# Side-chain requirements of a minibinder for an ArsR-type helix-turn-helix protein

The site on this HTH arsR-type domain-containing protein offers little continuous hydrophobic surface. Small nonpolar residues lie among serines, a histidine and charged side chains, most of them basic. A binder must cover the nonpolar patches while leaving the polar groups paired or open to water.

Target sequence: MEDLLCDMCEERCEHPETICRAKAEMLPENTVQQLAETFKVLGDGTRIKILQLLTKREMCVCDIAETLSMGQSAISHQLRVLRAARLVKFRKVGKEAWYSLDDDHVVDLMRQGLEHISHT

Starting minibinder, 83 residues: SSEEIAEEVEELLDASLFAMELLRRLGSFESFSELVDELYRLYEEFDREGRSAEALAKLRRDVYNVIMRYLRENGLVEEFRSQ

Predicted complex (target, then binder):
């Protein structure tokens, strides 16, 4: 019973050395905001599906739309959201836009997330 | 023509992107997130309606109405129109 309730301090405690060091180690506010926004963009089922497809190979908008049974305009919209968040990049080949993950860190984020949820 | 429709859709997608970037940088993140979701549904509806000239006219009205609603709520209409 008491172990279930020990997630709070039982008295006011201040540890000046720890607090001072922790404040000095804080990320800049704009960095914290950018990271939070990135995770919020990742928190969408359609965008996760698009990213999962792109972990395997570069794909054009048409093929992504066909694979997910969604319209090209709707997929183009989501890809622009992902691009603005620097999760994907694209190149033009004639009239086609081919998308891939922006870098290996995005691949690693997806892999680690999948590994995390597979434990229990 | 289908080429002209595609060009107008690209213009709408560009306007959508700009509005989203303004909200992300200068507005509330809630407004940004809601705009993203509403625009997705509008583009999906356009695709389902067969990408006709009539569907495009409706899409254009609906996209700009939704964009202006969120920009107005965040005081960003002038920023958007300056481009």
């Amino acid at each position: 019973m008491e172990d279930l309730l020990c997630d709070m301090c039982e008295e006011r405690c201040e540890h000046p050395e720890t607090i001072c060091r922790a404040k000095a180690e804080m990320l800049p506010e704009n960095t914290v905001q950018q990271l939070a926004e990135t995770f919020k963009v990742l928190g969408d089922g359609t965008r996760i599906k698009i990213l999962q497809l792109l972990t395997k190979r570069e794909m054009c908008v048409c093929d992504i739309a066909e694979t997910l049974s969604m319209g090209q305009s709707a997929i183009s919209h989501q890809l622009r959201v992902l691009r603005a968040a620097r999760l994907v990049k694209f190149r033009k080949v004639g009239k086609e836009a081919w998308y891939s993950l922006d870098d290996d860190h995005v691949v690693d984020l997806m892999r680690q997330g999948l590994e995390h949820i597979s434990h229990t | 023509s289908s080429e002209e429709i595609a060009e107008e859709v690209e213009e709408l997608l560009d306007a959508s992107l700009f509005a989203m970037e303004l909200l992300r940088r200068l507005g509330s993140f809630e407004s940004f997130s809601e705009l993203v979701d509403e625009l997705y549904r509008l583009y999906e509806e356009f695709d389902r309606e067969g990408r006709s000239a009539e569907a495009l006219a409706k899409l254009r009205r609906d996209v700009y109405n939704v964009i202006m609603r969120y920009l107005r709520e965040n005081g960003l209409v002038e920023e958007f129109r300056s481009q």

All structures are computed, and every statement about binding rests on a prediction for the interface, not a measurement. Each candidate is built from and compared with the template, the best design so far.

## 1. L13Q, L17E, Y40W and E44I

With L13Q, L17E, Y40W and E44I, the candidate is predicted to bind far worse. In the template, binder L13 lies against target S76, H77 and R80, and binder L17 against R80. Binder Y40 covers target M70, A74, H77 and Q78, while binder E44 only grazes A74. Making both leucines polar and enlarging the ring may disrupt this packing, but the candidate has no reliable pose and no mutation can be singled out.

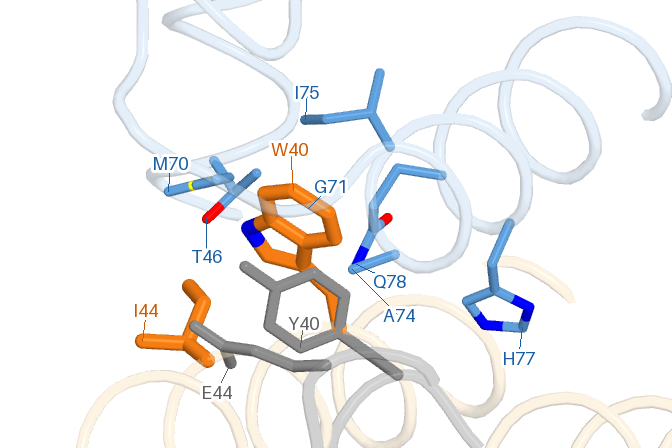
Y40W and E44I are overlaid on the template's pose near target M70, A74, H77 and Q78, with old side chains gray, new ones orange and target residues blue. Throughout, dashed lines are the polar contacts of just the one model drawn; the discussion ignores those that don't recur across predictions.

## 2. L13E, L39D, D47N and R51A

Combining L13E, L39D, D47N and R51A makes predicted binding far worse. Both binder leucines that touch target H77 become acids, which are costly to bury. The hydrogen bond from binder R51 to target S73 loses its side chain, and binder D47, which bonds to target S73 and A74, loses its charge. Any of these could contribute.

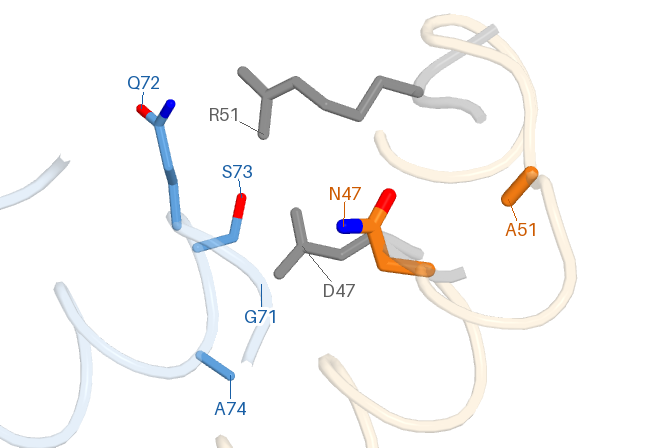
D47N and R51A are overlaid on the template's pose beside target G71, S73 and A74.

## 3. L13G, L17E, Y40V and Y43F

The candidate carrying L13G, L17E, Y40V and Y43F is predicted to bind much worse. Glycine and valine offer less surface to target H77, and glycine may also loosen the binder's first helix. Binder Y43, which rests on target S73 and H77, loses its hydroxyl, and position 17 gains a charge. These effects cannot be separated.

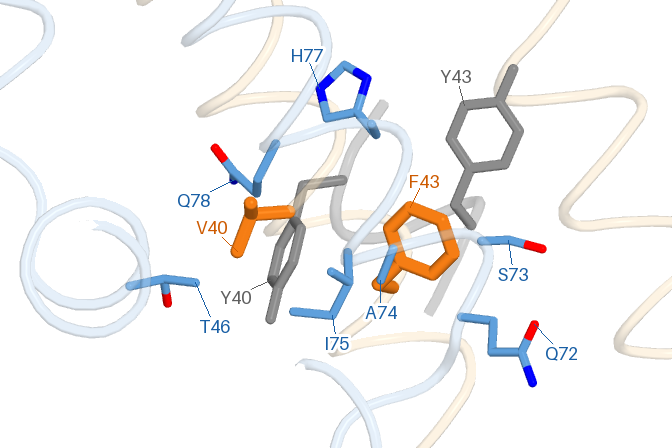
Y40V and Y43F are overlaid on the template's pose near target S73, A74, H77 and Q78.

## 4. L17E

On its own, L17E gives far worse predicted binding. The binder leucine leans on target R80, and although a glutamate could in principle pair with that arginine, the candidate cannot be placed reliably. In this template, the lost packing may outweigh any charge attraction.

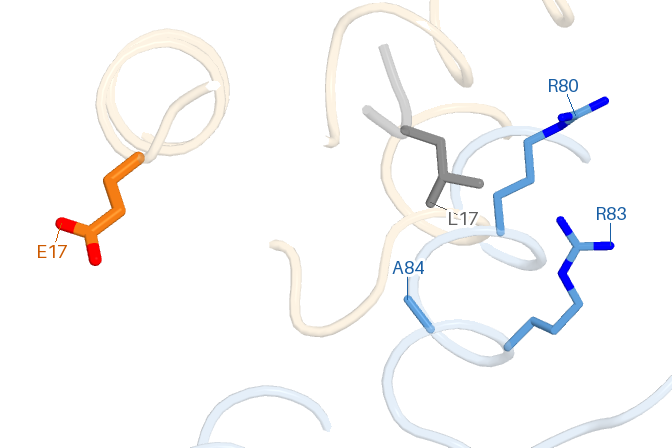
L17E is overlaid on the template's pose beside target R80, R83 and A84.

## 5. L13W

The L13W candidate is predicted to bind far worse. Binder L13 fits among target S76, H77 and R80, and the much larger indole is probably hard to accommodate there.

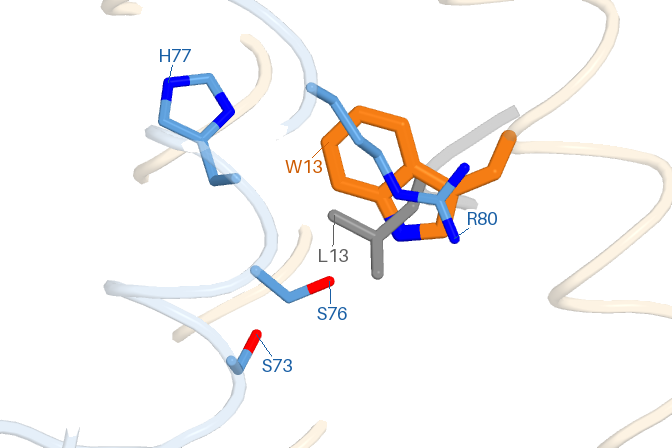
L13W is shown with target S73, S76, H77 and R80.

## 6. D47V

Predicted binding is much worse with D47V. Binder D47 touches target G71 and hydrogen-bonds to the S73 side chain and the backbone of S73 and A74, where a target helix begins. Aspartate suits the free amide groups at such a helix end, whereas the valine side chain cannot bond to them.

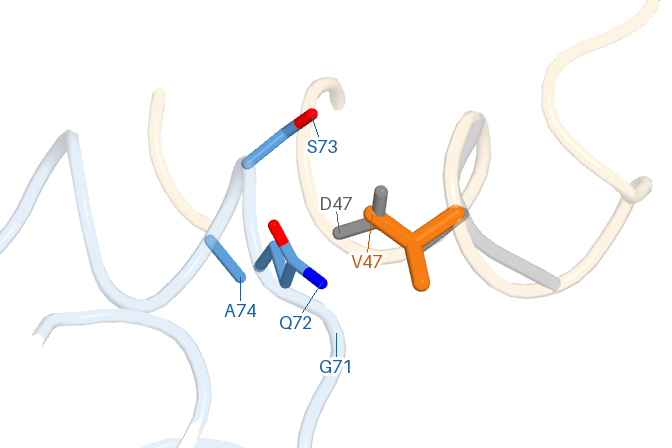
D47V is overlaid on the template's pose near target G71, S73 and A74.

## 7. D47Q

With D47Q, the design is predicted to bind far worse. Glutamine can form hydrogen bonds, but it is neutral and longer than aspartate. Polarity alone therefore seems insufficient beside target S73 and A74 in this template.

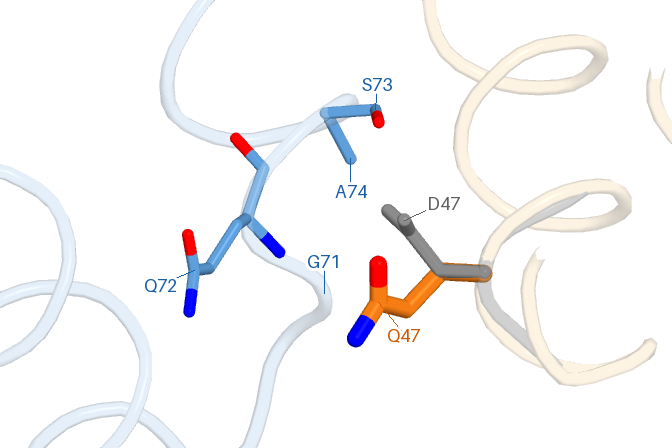
D47Q is overlaid on the template's pose near target G71, S73 and A74.

## 8. F29Y

F29Y leads to far worse predicted binding. Binder F29, in the second helix, lies against target E37 and K40. The added hydroxyl may fit poorly there, but without a dependable pose the size of the loss is unexplained.

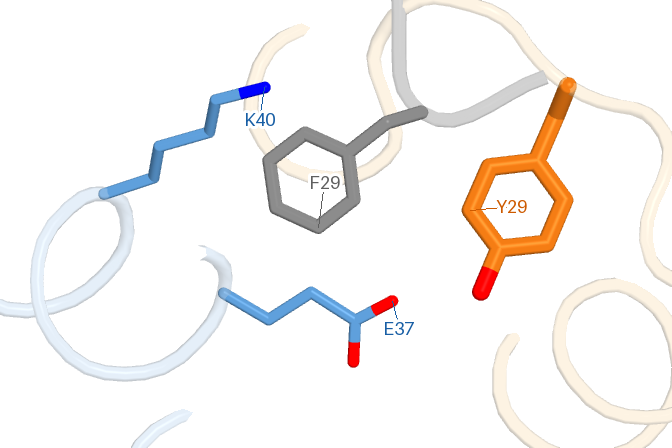
F29Y is overlaid on the template's pose beside target E37 and K40.

## 9. F29E

The F29E candidate is predicted to bind better and becomes the template. Binder E29 keeps the contact with target K40 and gives up the packing against target E37. Attraction between the flexible acid and the lysine plausibly accounts for the gain, and neither aromatic ring offers that charge.

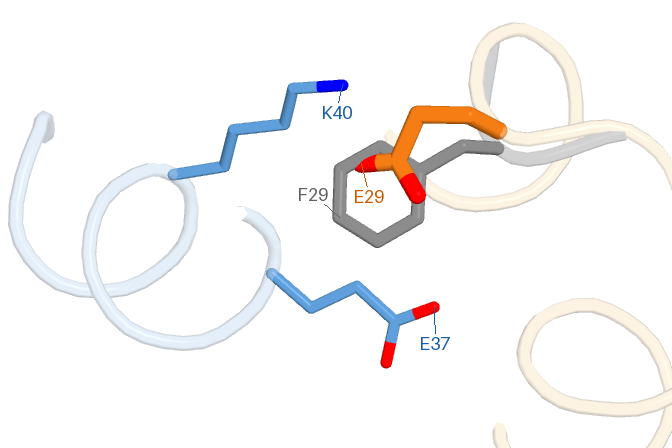
F29E is shown with target E37 and K40.

## 10. L13W

Repeated on the new template, L13W is again predicted to bind far worse. Two failures in different backgrounds support the inference that the space among target S76, H77 and R80 is too tight for tryptophan.

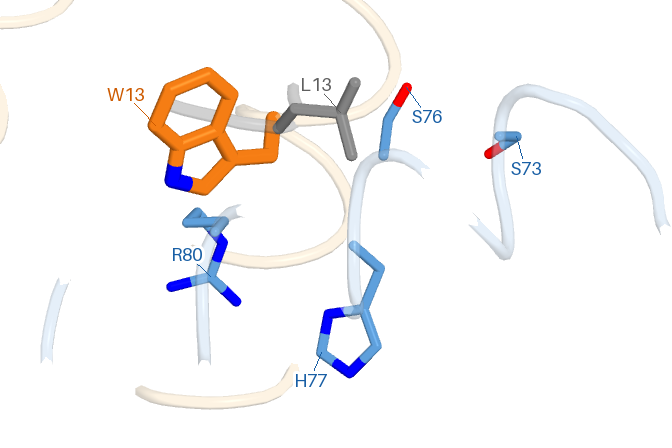
L13W appears beside target S73, S76, H77 and R80.

## 11. L13Y, M20I, R24F and E44D

Together, L13Y, M20I, R24F and E44D make predicted binding much worse. Binder M20, which contacts target H77 and V81, gives way to a stiffer, branched residue, while binder R24 and E44 have only marginal contacts to lose. Another large ring at position 13 is a reasonable suspect, though this candidate does not isolate it.

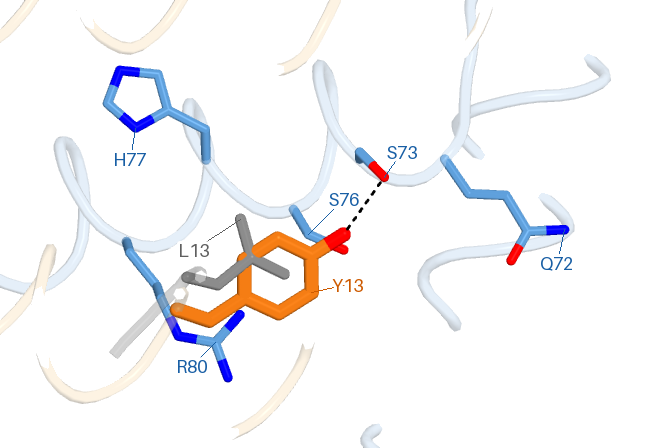
L13Y is shown with target S73, S76, H77 and R80.

## 12. L17E

On the template containing E29, L17E is predicted to bind better and is carried forward. Binder E17 still lies along target R80 and adds salt bridges to both R80 and R83, a likely source of the gain. The same mutation fares far worse in candidate 4, so its value depends on the rest of the binder. The contacts do not explain why position 29 makes this difference.

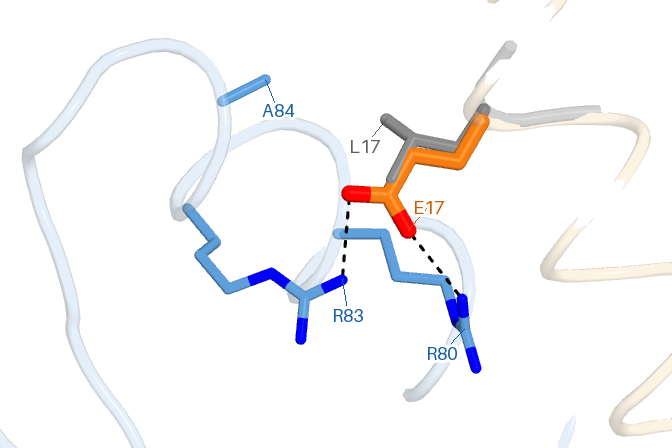
L17E is shown with target R80, R83 and A84.

## 13. R24W, E29F, V36A and D47H

The combination of R24W, E29F, V36A and D47H is predicted to bind better, and all four enter the template. Binder W24 replaces a salt bridge to target E37 with a hydrogen bond and spreads over E37, A84 and A85. Restoring binder F29 sacrifices the salt bridge that E29 by now makes with target K40, but removes an acid from beside target E37 and sets a ring against E37, K40 and V41.

Binder A36 keeps the backbone hydrogen bond to target H77 but no longer packs against V81. Binder H47 retains only the contact with target G71, and the hydrogen bonds from binder positions 47 and 51 disappear. Elsewhere, binder L13 gains a backbone hydrogen bond to target R80, and binder F32 reaches target A84. Broader aromatic packing may outweigh the lost polar contacts, although no single mutation can take the credit.

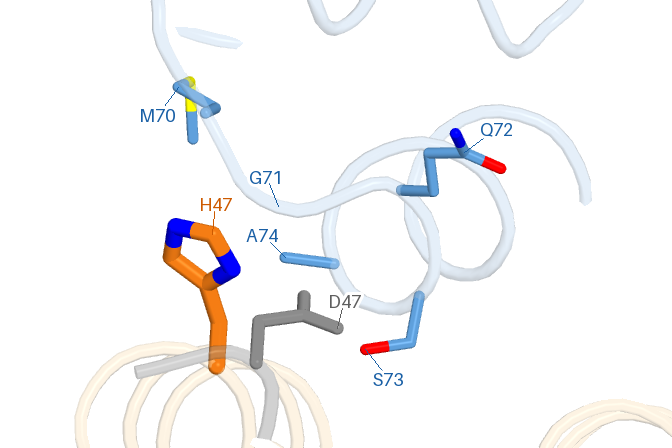
D47H is shown with target M70, G71, S73 and A74.

## 14. D14Q, F32Q, A36L and H47D

Predicted binding is far worse with D14Q, F32Q, A36L and H47D. The binder loses an acid that pairs with target R80 and a ring that covers target V81 and A84, while leucine may crowd target H77. Restoring aspartate at position 47 does not rescue the combination, which has no trustworthy pose.

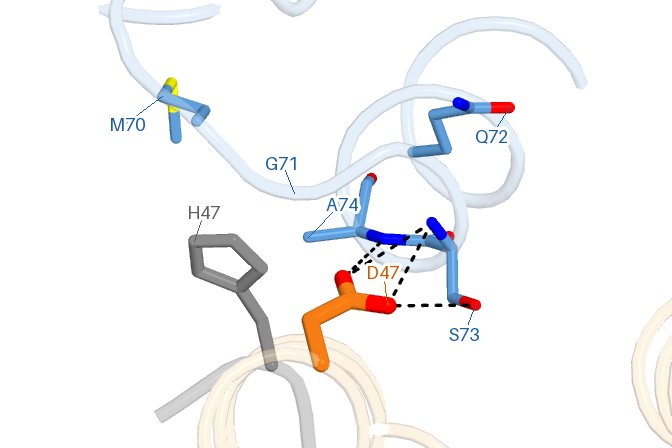
H47D is shown with target M70, G71, S73 and A74.

## 15. L39A

The L39A candidate is predicted to bind much worse. Alanine scarcely reaches target H77, against which the leucine sits. Binder L13 also loses its hydrogen bond to target R80, and binder W24 loses its bond to target E37 and its packing on A84. New contacts with target Q34 and V81 do not compensate, suggesting that L39 helps to seat the whole interface.

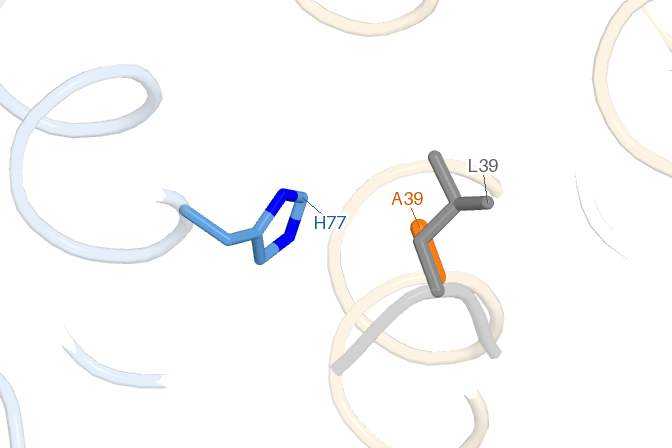
L39A is shown with target H77.

## 16. F32I

F32I makes predicted binding far worse. Binder F32 covers target V81 and A84, whereas isoleucine meets target E37 instead. Binder F29 shifts from target K40 to Q33 and Q34, and binder S33 gains a backbone hydrogen bond to target E37, while binder L13 and W24 lose their hydrogen bonds. The ring's reach appears to keep the binder in register.

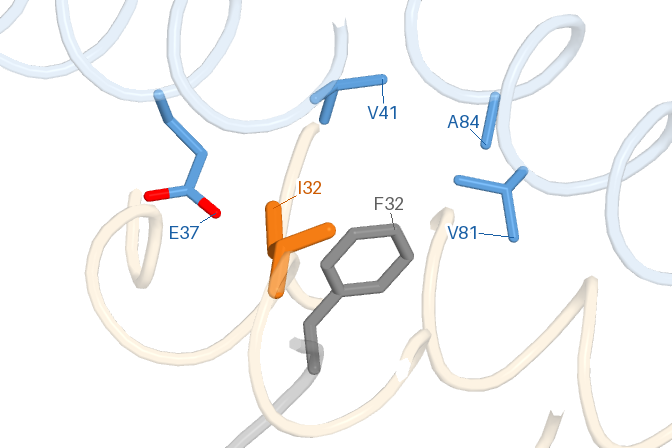
F32I is shown with target E37, V41, V81 and A84.

## The best design and what the target favors

Candidate 13 is the best overall and is predicted to bind far better than the start, with a confidently modelled interface. Its net mutations are L17E, R24W, V36A and D47H.

Final sequence: SSEEIAEEVEELLDASEFAMELLWRLGSFESFSELADELYRLYEEFHREGRSAEALAKLRRDVYNVIMRYLRENGLVEEFRSQ

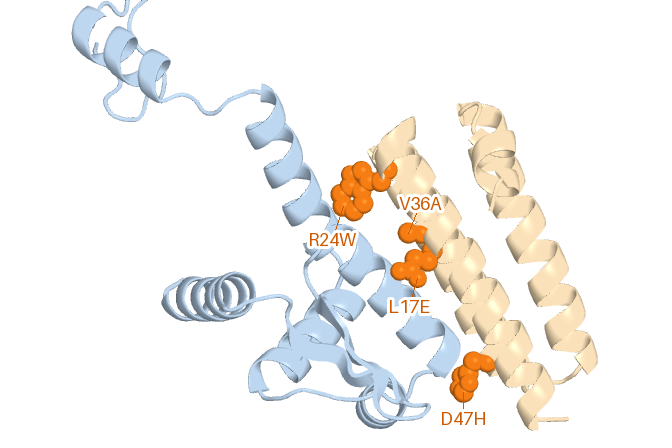
The final complex shows the target in pale blue and the binder in pale orange, with side chains that differ from the start as orange spheres.

The predictions favor surrounding target H77 with hydrophobic and aromatic side chains, here binder L13, M20, L39, Y40 and Y43, with a backbone hydrogen bond from a small residue at position 36. Binder acids E10, D14 and E17 pair with target R80, and E17 also reaches R83, although its benefit depends on the background. Binder rings W24, F29 and F32 cover the patch formed by target E37, K40, V41, V81, A84 and A85.

The predictions disfavor tryptophan at binder position 13, tyrosine at 29, isoleucine at 32 and alanine at 39. At position 47, valine and glutamine are poor substitutes for aspartate, and histidine is supported only together with the mutations that accompany it.